# Mutating a nanobody against an EthD domain-containing protein

Target, an EthD domain-containing protein from Gammaproteobacteria bacterium SG8_31: MVRFISCLRRREDISEVDFRRYWDADEFADLVTRMARTVGAEHYQFKRTLVVEANENIQRMRGGAAPFDGIIEYWFSGRIAKLDELLEIPSTRQVLSDMNEYQAQFVDISRSCGFFTEG

Starting nanobody: QVQLQESGGGLVQAGDSLRLSCTTSGSTSSIYSTGWFRQAPGEEREFGASIFRGGLAFYADSVKGRFTISRDNAKNTVYLQMNSLKAEDTAVYYCAARLRDSAGGFFSYDYWGQGTQVTVSS

This is the structural model for those sequences.
Amino acid sequence: MVRFISCLRRREDISEVDFRRYWDADEFADLVTRMARTVGAEHYQFKRTLVVEANENIQRMRGGAAPFDGIIEYWFSGRIAKLDELLEIPSTRQVLSDMNEYQAQFVDISRSCGFFTEG
Amino acid sequence: QVQLQESGGGLVQAGDSLRLSCTTSGSTSSIYSTGWFRQAPGEEREFGASIFRGGLAFYADSVKGRFTISRDNAKNTVYLQMNSLKAEDTAVYYCAARLRDSAGGFFSYDYWGQGTQVTVSS
Repeated sequence: MVRFISCLRRREDISEVDFRRYWDADEFADLVTRMARTVGAEHYQFKRTLVVEANENIQRMRGGAAPFDGIIEYWFSGRIAKLDELLEIPSTRQVLSDMNEYQAQFVDISRSCGFFTEG
Repeated sequence: QVQLQESGGGLVQAGDSLRLSCTTSGSTSSIYSTGWFRQAPGEEREFGASIFRGGLAFYADSVKGRFTISRDNAKNTVYLQMNSLKAEDTAVYYCAARLRDSAGGFFSYDYWGQGTQVTVSS
């Protein structure tokens, strides 16, 4: 079992309120669901980072980077090499394109990242 | 079936404002999003703005901050408020609708209006 984790940062010109609007919209949930189906994920979830003083305190105390503003997680039992094959399929590319266009409205892609982990 | 009719185009001066209207008829409850596109002479049609069923709006960077899309559900009408118009905004503006069950991409559209001309003179 492997996990893919997408860690997303808000654009500097987008307010926390507007970030929440794009994140909580049915449209975003639909895209995450379509992405999970297209890549064959067995499970998925997505969570906004809470806007709380505790997060700021942790960052200040440890001297670390600002927390991401939200995460998306997908769980797979398949091989990672199969994902490369799926990305060649036009319908998979369409969902990826849709997600990229959606996220461009409120996500700073250059300060966001995605990676595989053990499950 | 969905029909779309644009109105509100015309000739204006740079710096002026103009409001376009897109009235939809037919199976309007099946509409998932409504958008505005524009096409200048000799160019490809380009995305301007769209509004989804829940009110979420999307804008091209070229119009962000100047154009505002809004909807009046009671009138089945989507508006494009265009402020601070520039000569480069001169184009035919098309309204388009995406159905809820469309097979195409999330930002592809199933029905198109006839277009309304907007001309911005300096």

The site was mostly helical, with aromatic Tyr22 and Tyr102 lying among acidic Glu27, Asp98 and Glu101 and polar Gln105. The nanobody met it mainly through its CDR2 loop (Phe52 and residues 56 to 59) and its CDR3 loop (Phe106 and Phe107). Numbering is sequential along each chain, without an antibody scheme.

All structures and binding changes here were computed, not observed. Each round mutated the template, the best nanobody so far, and was judged against it.

## Round 1

The mutations were arginine 53 to serine and alanine 57 to proline in CDR2, with leucine 99 to glycine and serine 102 to tyrosine in CDR3. Only Ala57 had a steady contact, a backbone hydrogen bond to target Tyr22.

Under these mutations, predicted binding was better, and the variant became the template. Pro57 kept the bond, while the other three still made no steady contact. Binder Gly55 gained a backbone hydrogen bond to target Arg21, and Leu56 now packed against that arginine. Proline may have steadied CDR2, though no mutation was tested alone.

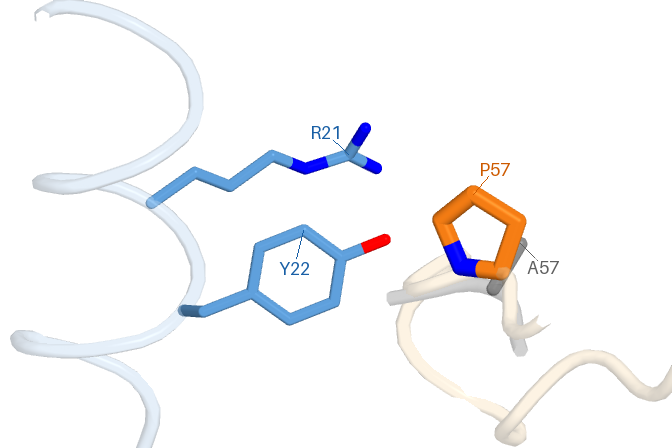
Alanine 57 to proline near target Arg21 and Tyr22, with the old side chain gray, the new one orange and target residues blue. Only one of the repeated predictions is pictured each time, with dashes for its possible hydrogen bonds; the discussion ignores those that don't recur across predictions.

## Round 2

This round changed proline 57 to glycine, glycine 105 to lysine and phenylalanine 106 to tryptophan. Pro57 bonded to target Tyr22, and Gly105 grazed Gln94 and Asp98. Phe106 lay against target Glu27, Leu31 and Asp98, its backbone bonding to the last.

The predicted consequence was a large loss, with no reliable placement on the target. Two bulkier residues may have crowded CDR3.

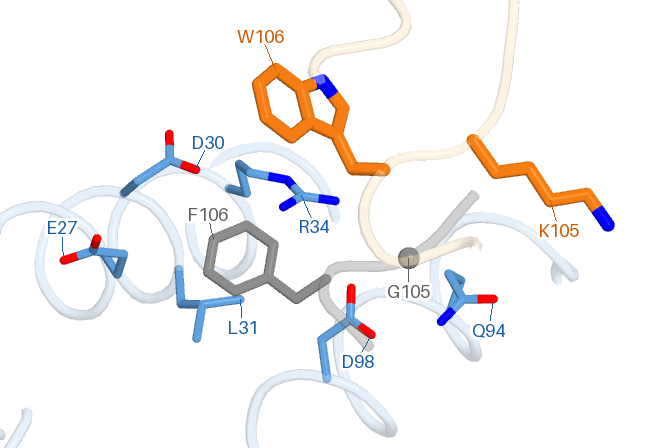
Phenylalanine 106 to tryptophan and glycine 105 to lysine, near target Leu31, Gln94 and Asp98.

## Round 3

Phenylalanine 52 went to methionine, leucine 56 to proline and tyrosine 59 to glutamine. Phe52 rested on target Glu27, Leu56 contacted Arg21, Tyr22 and Tyr102, and the Tyr59 backbone bonded to Gln105.

Predicted binding went sharply downward, and the pose became uncertain. Consecutive prolines at 56 and 57 could have distorted CDR2.

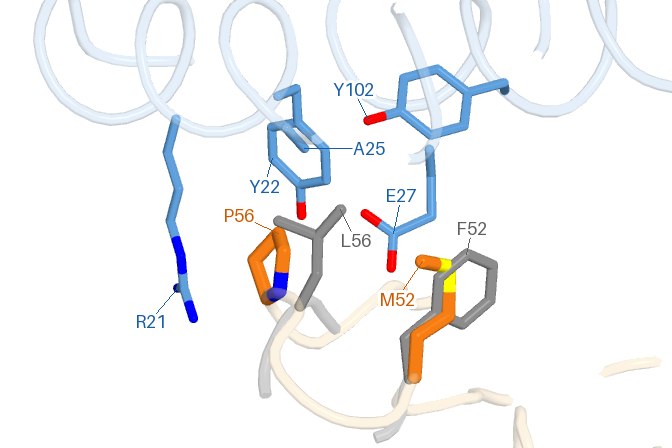
Leucine 56 to proline and phenylalanine 52 to methionine, near target Tyr22, Glu27 and Tyr102.

## Round 4

The mutations were phenylalanine 52 to serine, proline 57 to aspartate and glycine 105 to isoleucine. The old residues touched target Glu27, Tyr22 and, lightly, Gln94 and Asp98, respectively.

Modelled binding was far worse, without a dependable pose. Serine offers little packing surface, and branched isoleucine may have suited the CDR3 backbone poorly.

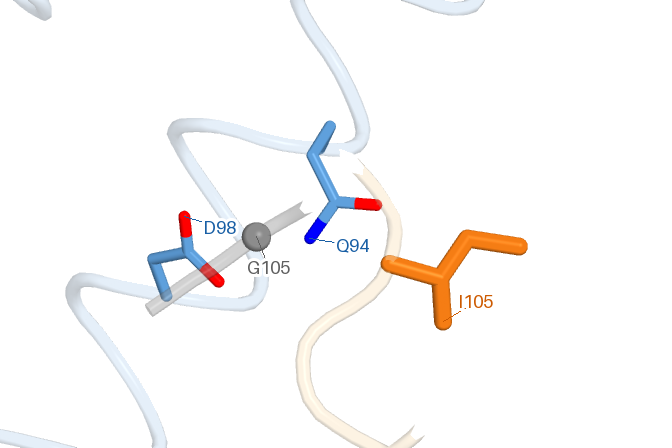
Glycine 105 to isoleucine, near target Gln94 and Asp98.

## Round 5

Three rings were replaced: phenylalanine 52 to lysine, phenylalanine 58 to arginine and phenylalanine 107 to leucine. Phe52 contacted target Glu27; Phe58, Tyr22, Tyr102 and Gln105; and Phe107, Glu101 and Tyr102.

For complex formation, the prediction was a heavy loss, with no settled pose. Positive charge near acidic residues apparently could not make up for lost packing.

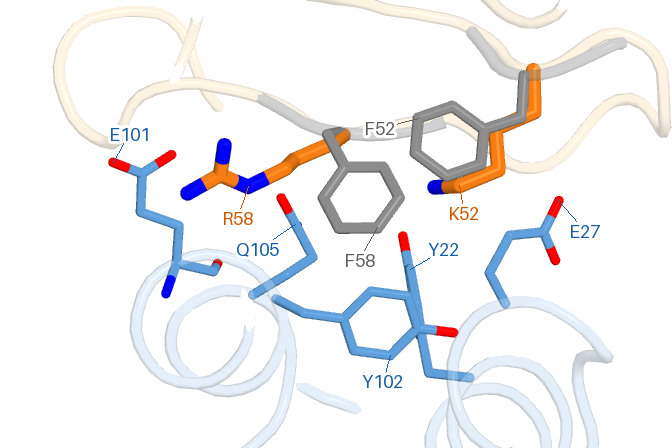
Phenylalanine 58 to arginine and phenylalanine 52 to lysine, near target Tyr22, Glu27 and Tyr102.

## Round 6

This round combined leucine 56 to phenylalanine, proline 57 to tyrosine, tyrosine 59 to phenylalanine and phenylalanine 106 to valine. The three CDR2 residues spanned target Arg21, Tyr22, Tyr102 and Gln105, while Phe106 reached Glu27, Leu31 and Asp98.

Expected binding fell steeply, and no trustworthy complex emerged. The new rings may have crowded CDR2 while valine underfilled the space at 106.

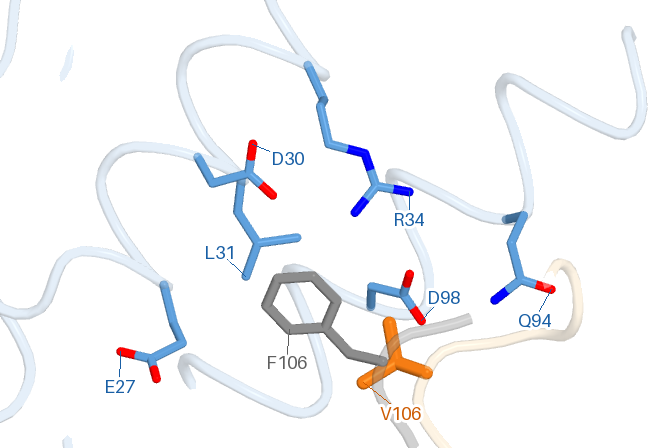
Phenylalanine 106 to valine, near target Glu27, Leu31 and Asp98.

## Round 7

The mutations were tyrosine 32 to arginine, proline 57 to alanine, glycine 99 to leucine and glycine 105 to proline. Tyr32, in CDR1, brushed target Glu27, Pro57 bonded to Tyr22, and Gly105 skimmed Gln94 and Asp98. Gly99 had no steady partner.

Predicted binding was much worse, and the placement unresolved. Ala57 and Leu99 had been tolerated in the starting design, so suspicion fell more on Arg32 and Pro105.

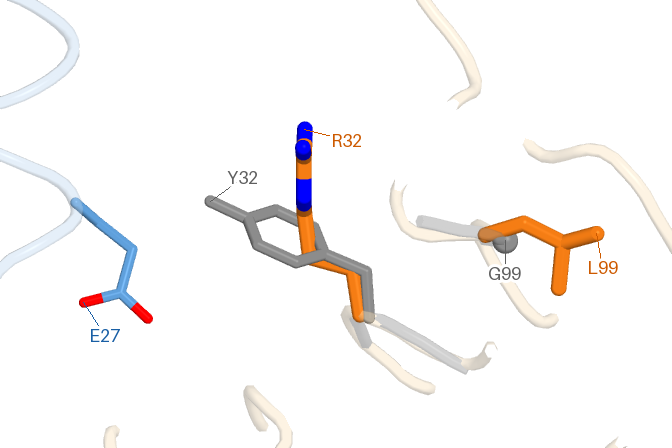
Tyrosine 32 to arginine and glycine 99 to leucine, with target Glu27.

## Round 8

Within CDR2, phenylalanine 52 went to tyrosine, leucine 56 to valine and proline 57 to leucine. The originals contacted target Glu27, Arg21, Tyr22 and Tyr102 between them.

The computed result was a large loss, with no convincing pose. Shorter valine may have missed the target's tyrosines, and removing proline may have loosened the loop.

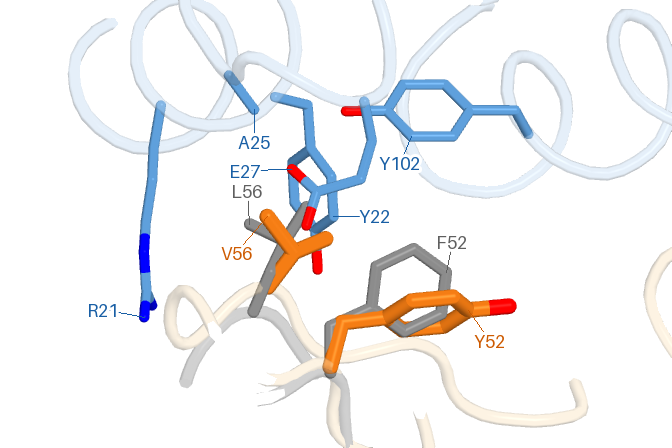
Leucine 56 to valine and phenylalanine 52 to tyrosine, near target Tyr22, Glu27 and Tyr102.

## Round 9

This round changed phenylalanine 52 to lysine, tyrosine 59 to asparagine and phenylalanine 106 to threonine. Both phenylalanines touched target Glu27, Phe106 also met Leu31 and Asp98, and Tyr59 bonded to Gln105.

Predicted binding dropped sharply, leaving the pose in doubt. The polar replacements probably gave up too much packing surface.

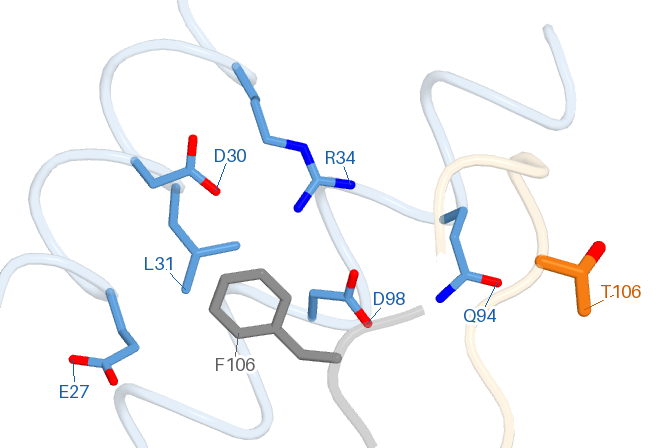
Phenylalanine 106 to threonine, near target Glu27, Leu31 and Asp98.

## Round 10

The mutations were tyrosine 32 to glycine, glycine 55 to aspartate, leucine 56 to valine and phenylalanine 58 to tyrosine. Tyr32 grazed target Glu27, and Gly55 bonded to Arg21. Leu56 and Phe58 shared target Tyr22 and Tyr102.

With these, modelled binding was far worse and no pose was credible. Valine 56 recurred from round 8, but again its effect could not be separated.

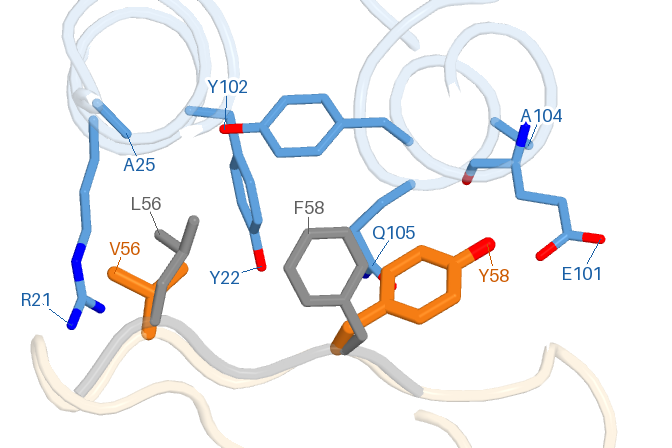
Leucine 56 to valine and phenylalanine 58 to tyrosine, near target Tyr22, Tyr102 and Gln105.

## Round 11

Serine 53 went to arginine, proline 57 to alanine, glycine 99 to leucine and glycine 105 to proline. Only Pro57, at target Tyr22, and Gly105, lightly at Gln94 and Asp98, had contacts.

The prediction was a severe loss, with no reliable docking. The first three mutations restored starting residues, so Pro105 was a plausible cause: it would restrict the backbone just before the bond from Phe106 to target Asp98.

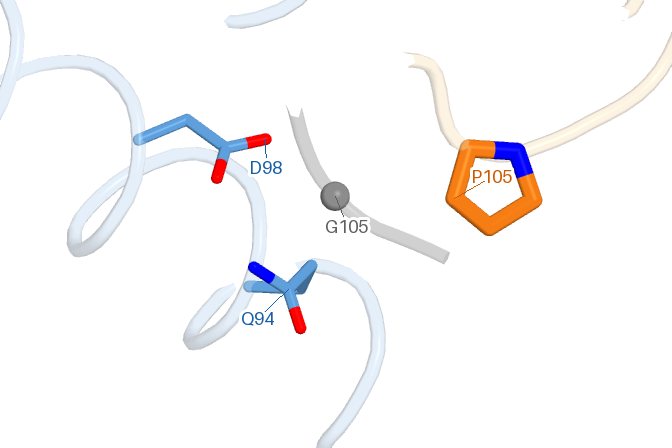
Glycine 105 to proline, near target Gln94 and Asp98.

## Round 12

This round combined phenylalanine 52 to leucine, glycine 54 to glutamate and alanine 103 to proline. Phe52 lay against target Glu27, while the other two lacked steady contacts.

Predicted binding went sharply upward, and this variant became the template. Leu52 still rested on target Glu27, and binder Tyr32 now packed against that glutamate and hydrogen-bonded to it. Framework Lys64 gained a bond to the backbone of target Ala104. Binder Leu56 and Phe107 lost contact with target Tyr102, and binder Asp61 lost a salt bridge to Arg11.

Smaller leucine may have let Tyr32 approach, and Pro103, without steady contacts itself, may have stiffened CDR3. Glu54 sat near the like charge of target Glu27, which does not explain a gain. None of the three could be credited alone.

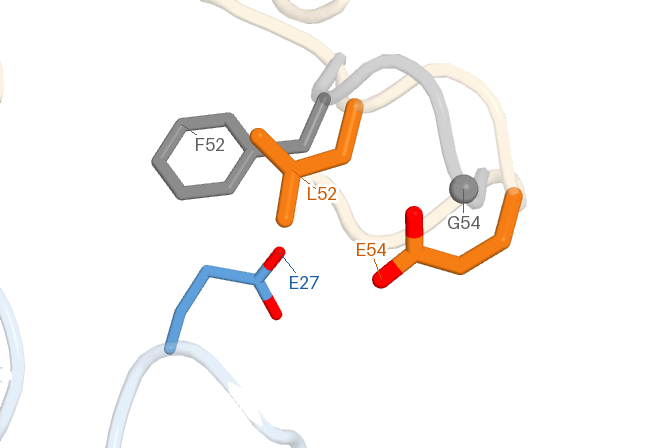
Phenylalanine 52 to leucine and glycine 54 to glutamate, with target Glu27.

## Round 13

The mutations were glutamate 54 to aspartate, glycine 55 to serine, phenylalanine 58 to methionine and phenylalanine 106 to isoleucine. Glu54 lay near target Glu27, Gly55 brushed Arg21, and Phe58 contacted Tyr22, Tyr102 and Gln105. In this template, Phe106 met target Glu27, Asp98 and Tyr102.

Under these mutations, predicted binding was far worse. Met58 lost target Tyr22, and Ile106 touched only Leu31 and Tyr102, losing the backbone bond to Asp98. The binder's own Tyr102, which in the template hydrogen-bonded to target Asp30 and Arg34, lost both bonds and its packing against Arg34.

Binder Asp54 gained a backbone bond to target Arg21, Ser53 bonded to Glu27 and Phe107 reached Asp98. These additions apparently could not replace the lost aromatic contacts.

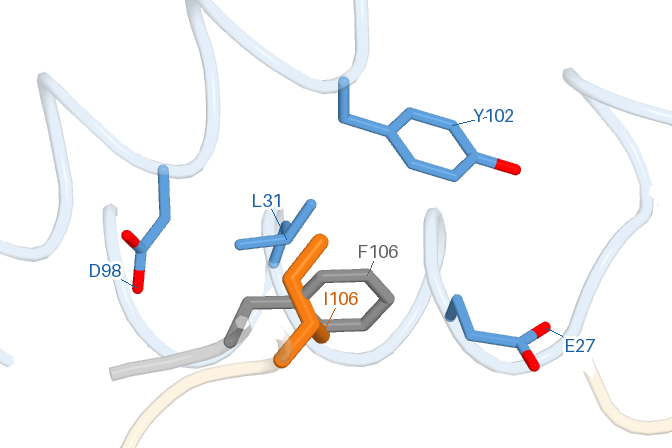
Phenylalanine 106 to isoleucine, near target Leu31, Asp98 and Tyr102.

## Round 14

Leucine 52 went to phenylalanine, proline 57 to alanine, phenylalanine 58 to leucine and tyrosine 102 to serine. The CDR2 residues contacted target Glu27, Tyr22, Tyr102 and Gln105, while binder Tyr102 engaged Asp30, Leu31 and Arg34.

The computed consequence was a large loss, with no secure pose. Serine was probably too short to reach those partners, and leucine lacked the flat face of Phe58.

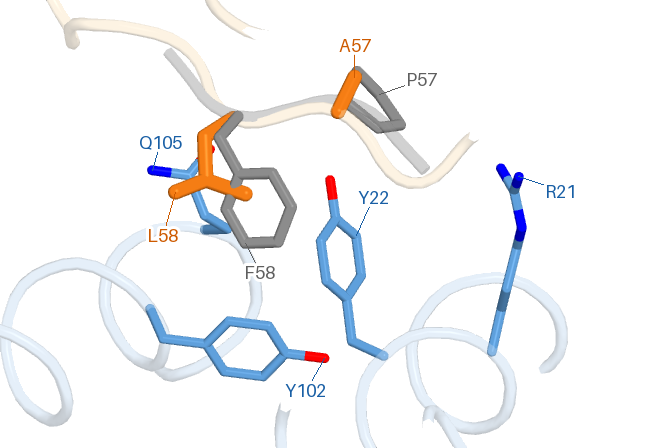
Phenylalanine 58 to leucine and proline 57 to alanine, near target Tyr22, Tyr102 and Gln105.

## Round 15

This round changed proline 57 to serine, phenylalanine 58 to leucine, aspartate 101 to glycine and phenylalanine 106 to tyrosine. Pro57 and Phe58 met target Tyr22, Asp101 grazed Arg34, and Phe106 contacted Glu27, Asp98 and Tyr102.

Expected binding fell steeply, and the placement was uncertain. Leucine 58 was again a suspect, though a hydroxyl at 106 might also have been hard to bury.

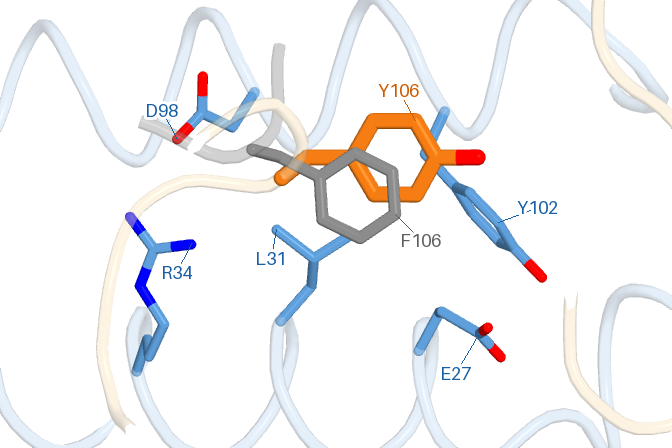
Phenylalanine 106 to tyrosine, near target Glu27, Asp98 and Tyr102.

## Round 16

The mutations were tyrosine 59 to histidine, tyrosine 102 to tryptophan and phenylalanine 106 to histidine. Tyr59 bonded to target Gln105, binder Tyr102 to Asp30 and Arg34, and Phe106 to Asp98.

Modelled binding was much worse, without a dependable complex. Aromatic character alone seemed insufficient: tryptophan lacks tyrosine's hydroxyl, and histidine is more polar than phenylalanine.

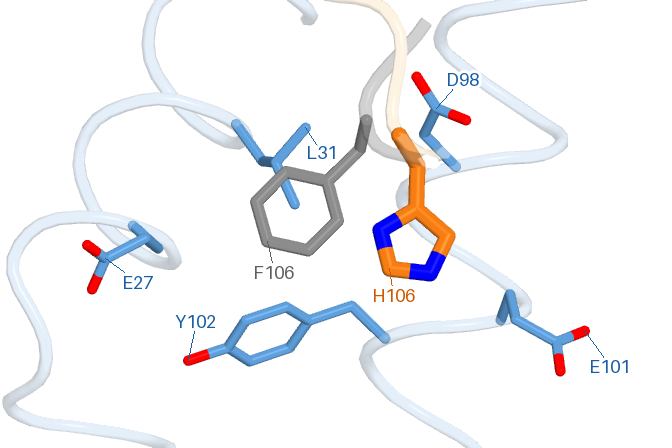
Phenylalanine 106 to histidine, near target Glu27, Asp98 and Tyr102.

## Round 17

Leucine 56 went to phenylalanine, tyrosine 59 to phenylalanine and glycine 104 to histidine. Leu56 lay against target Arg21 and Tyr22, Tyr59 bonded to Gln105, and Gly104 skimmed Gln94.

The prediction was a heavy loss, with the pose unresolved. Since Tyr59 bonded through its backbone, added bulk at 56 or 104 seemed the likelier cause.

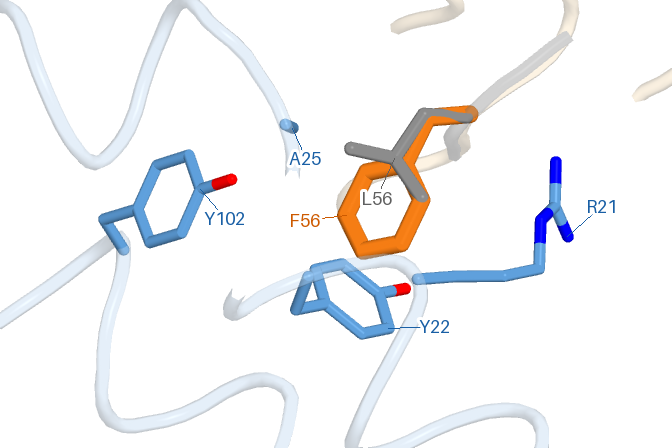
Leucine 56 to phenylalanine, near target Arg21, Tyr22 and Tyr102.

## Round 18

This round combined leucine 56 to serine, tyrosine 59 to phenylalanine and tyrosine 102 to glycine. Leu56 contacted target Arg21 and Tyr22, Tyr59 bonded to Gln105, and binder Tyr102 engaged Asp30, Leu31 and Arg34.

Predicted binding went far downward, and no pose was convincing. Shrinking side chains in both loops probably removed too much of the interface.

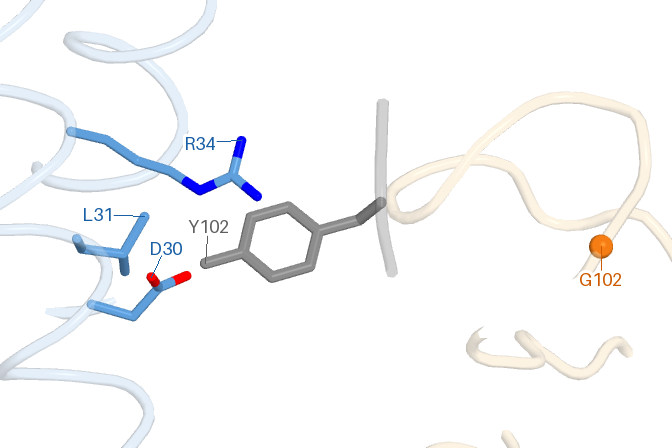
Tyrosine 102 to glycine, near target Asp30, Leu31 and Arg34.

## What this target wants from a binder

The best design came from round 12 and also carried the round 1 mutations. It had a confidently modelled interface and was predicted to bind far better than the start.

Final nanobody: QVQLQESGGGLVQAGDSLRLSCTTSGSTSSIYSTGWFRQAPGEEREFGASILSEGLPFYADSVKGRFTISRDNAKNTVYLQMNSLKAEDTAVYYCAARGRDYPGGFFSYDYWGQGTQVTVSS

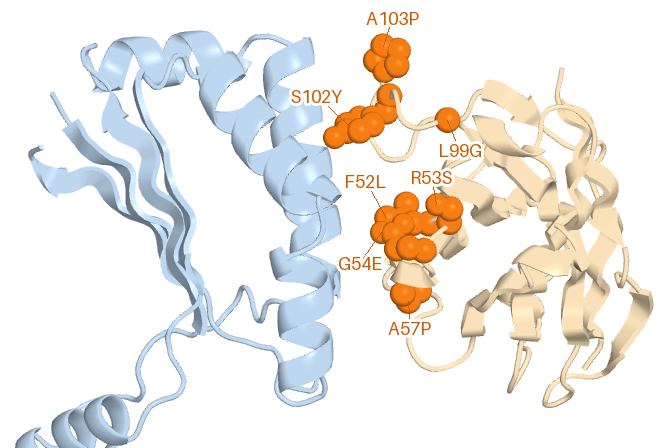
The final complex, with the target pale blue, the binder pale orange and side chains that differ from the start as orange spheres.

In CDR2, the predictions favored a medium-sized hydrophobic side chain at Leu56, against target Arg21 and Tyr22, and a flat ring at Phe58, against Tyr22, Tyr102 and Gln105. Binder Pro57 and Tyr59 supplied backbone hydrogen bonds, so loop shape probably mattered there. At target Glu27, the favored pairing was nonpolar Leu52 with hydrogen-bonding Tyr32.

In CDR3, they favored binder Tyr102, which could both pack and hydrogen-bond around target Asp30, Leu31 and Arg34. They also favored Phe106, with its backbone bonded to target Asp98, and Phe107 against Glu101.

The predictions argued against replacing the rings at binder positions 58, 102 and 106, resizing Leu56, adding side chains at Gly104 or Gly105, and trading packing for positive charge. Because the mutations always came in groups, these preferences remained inferences about each position.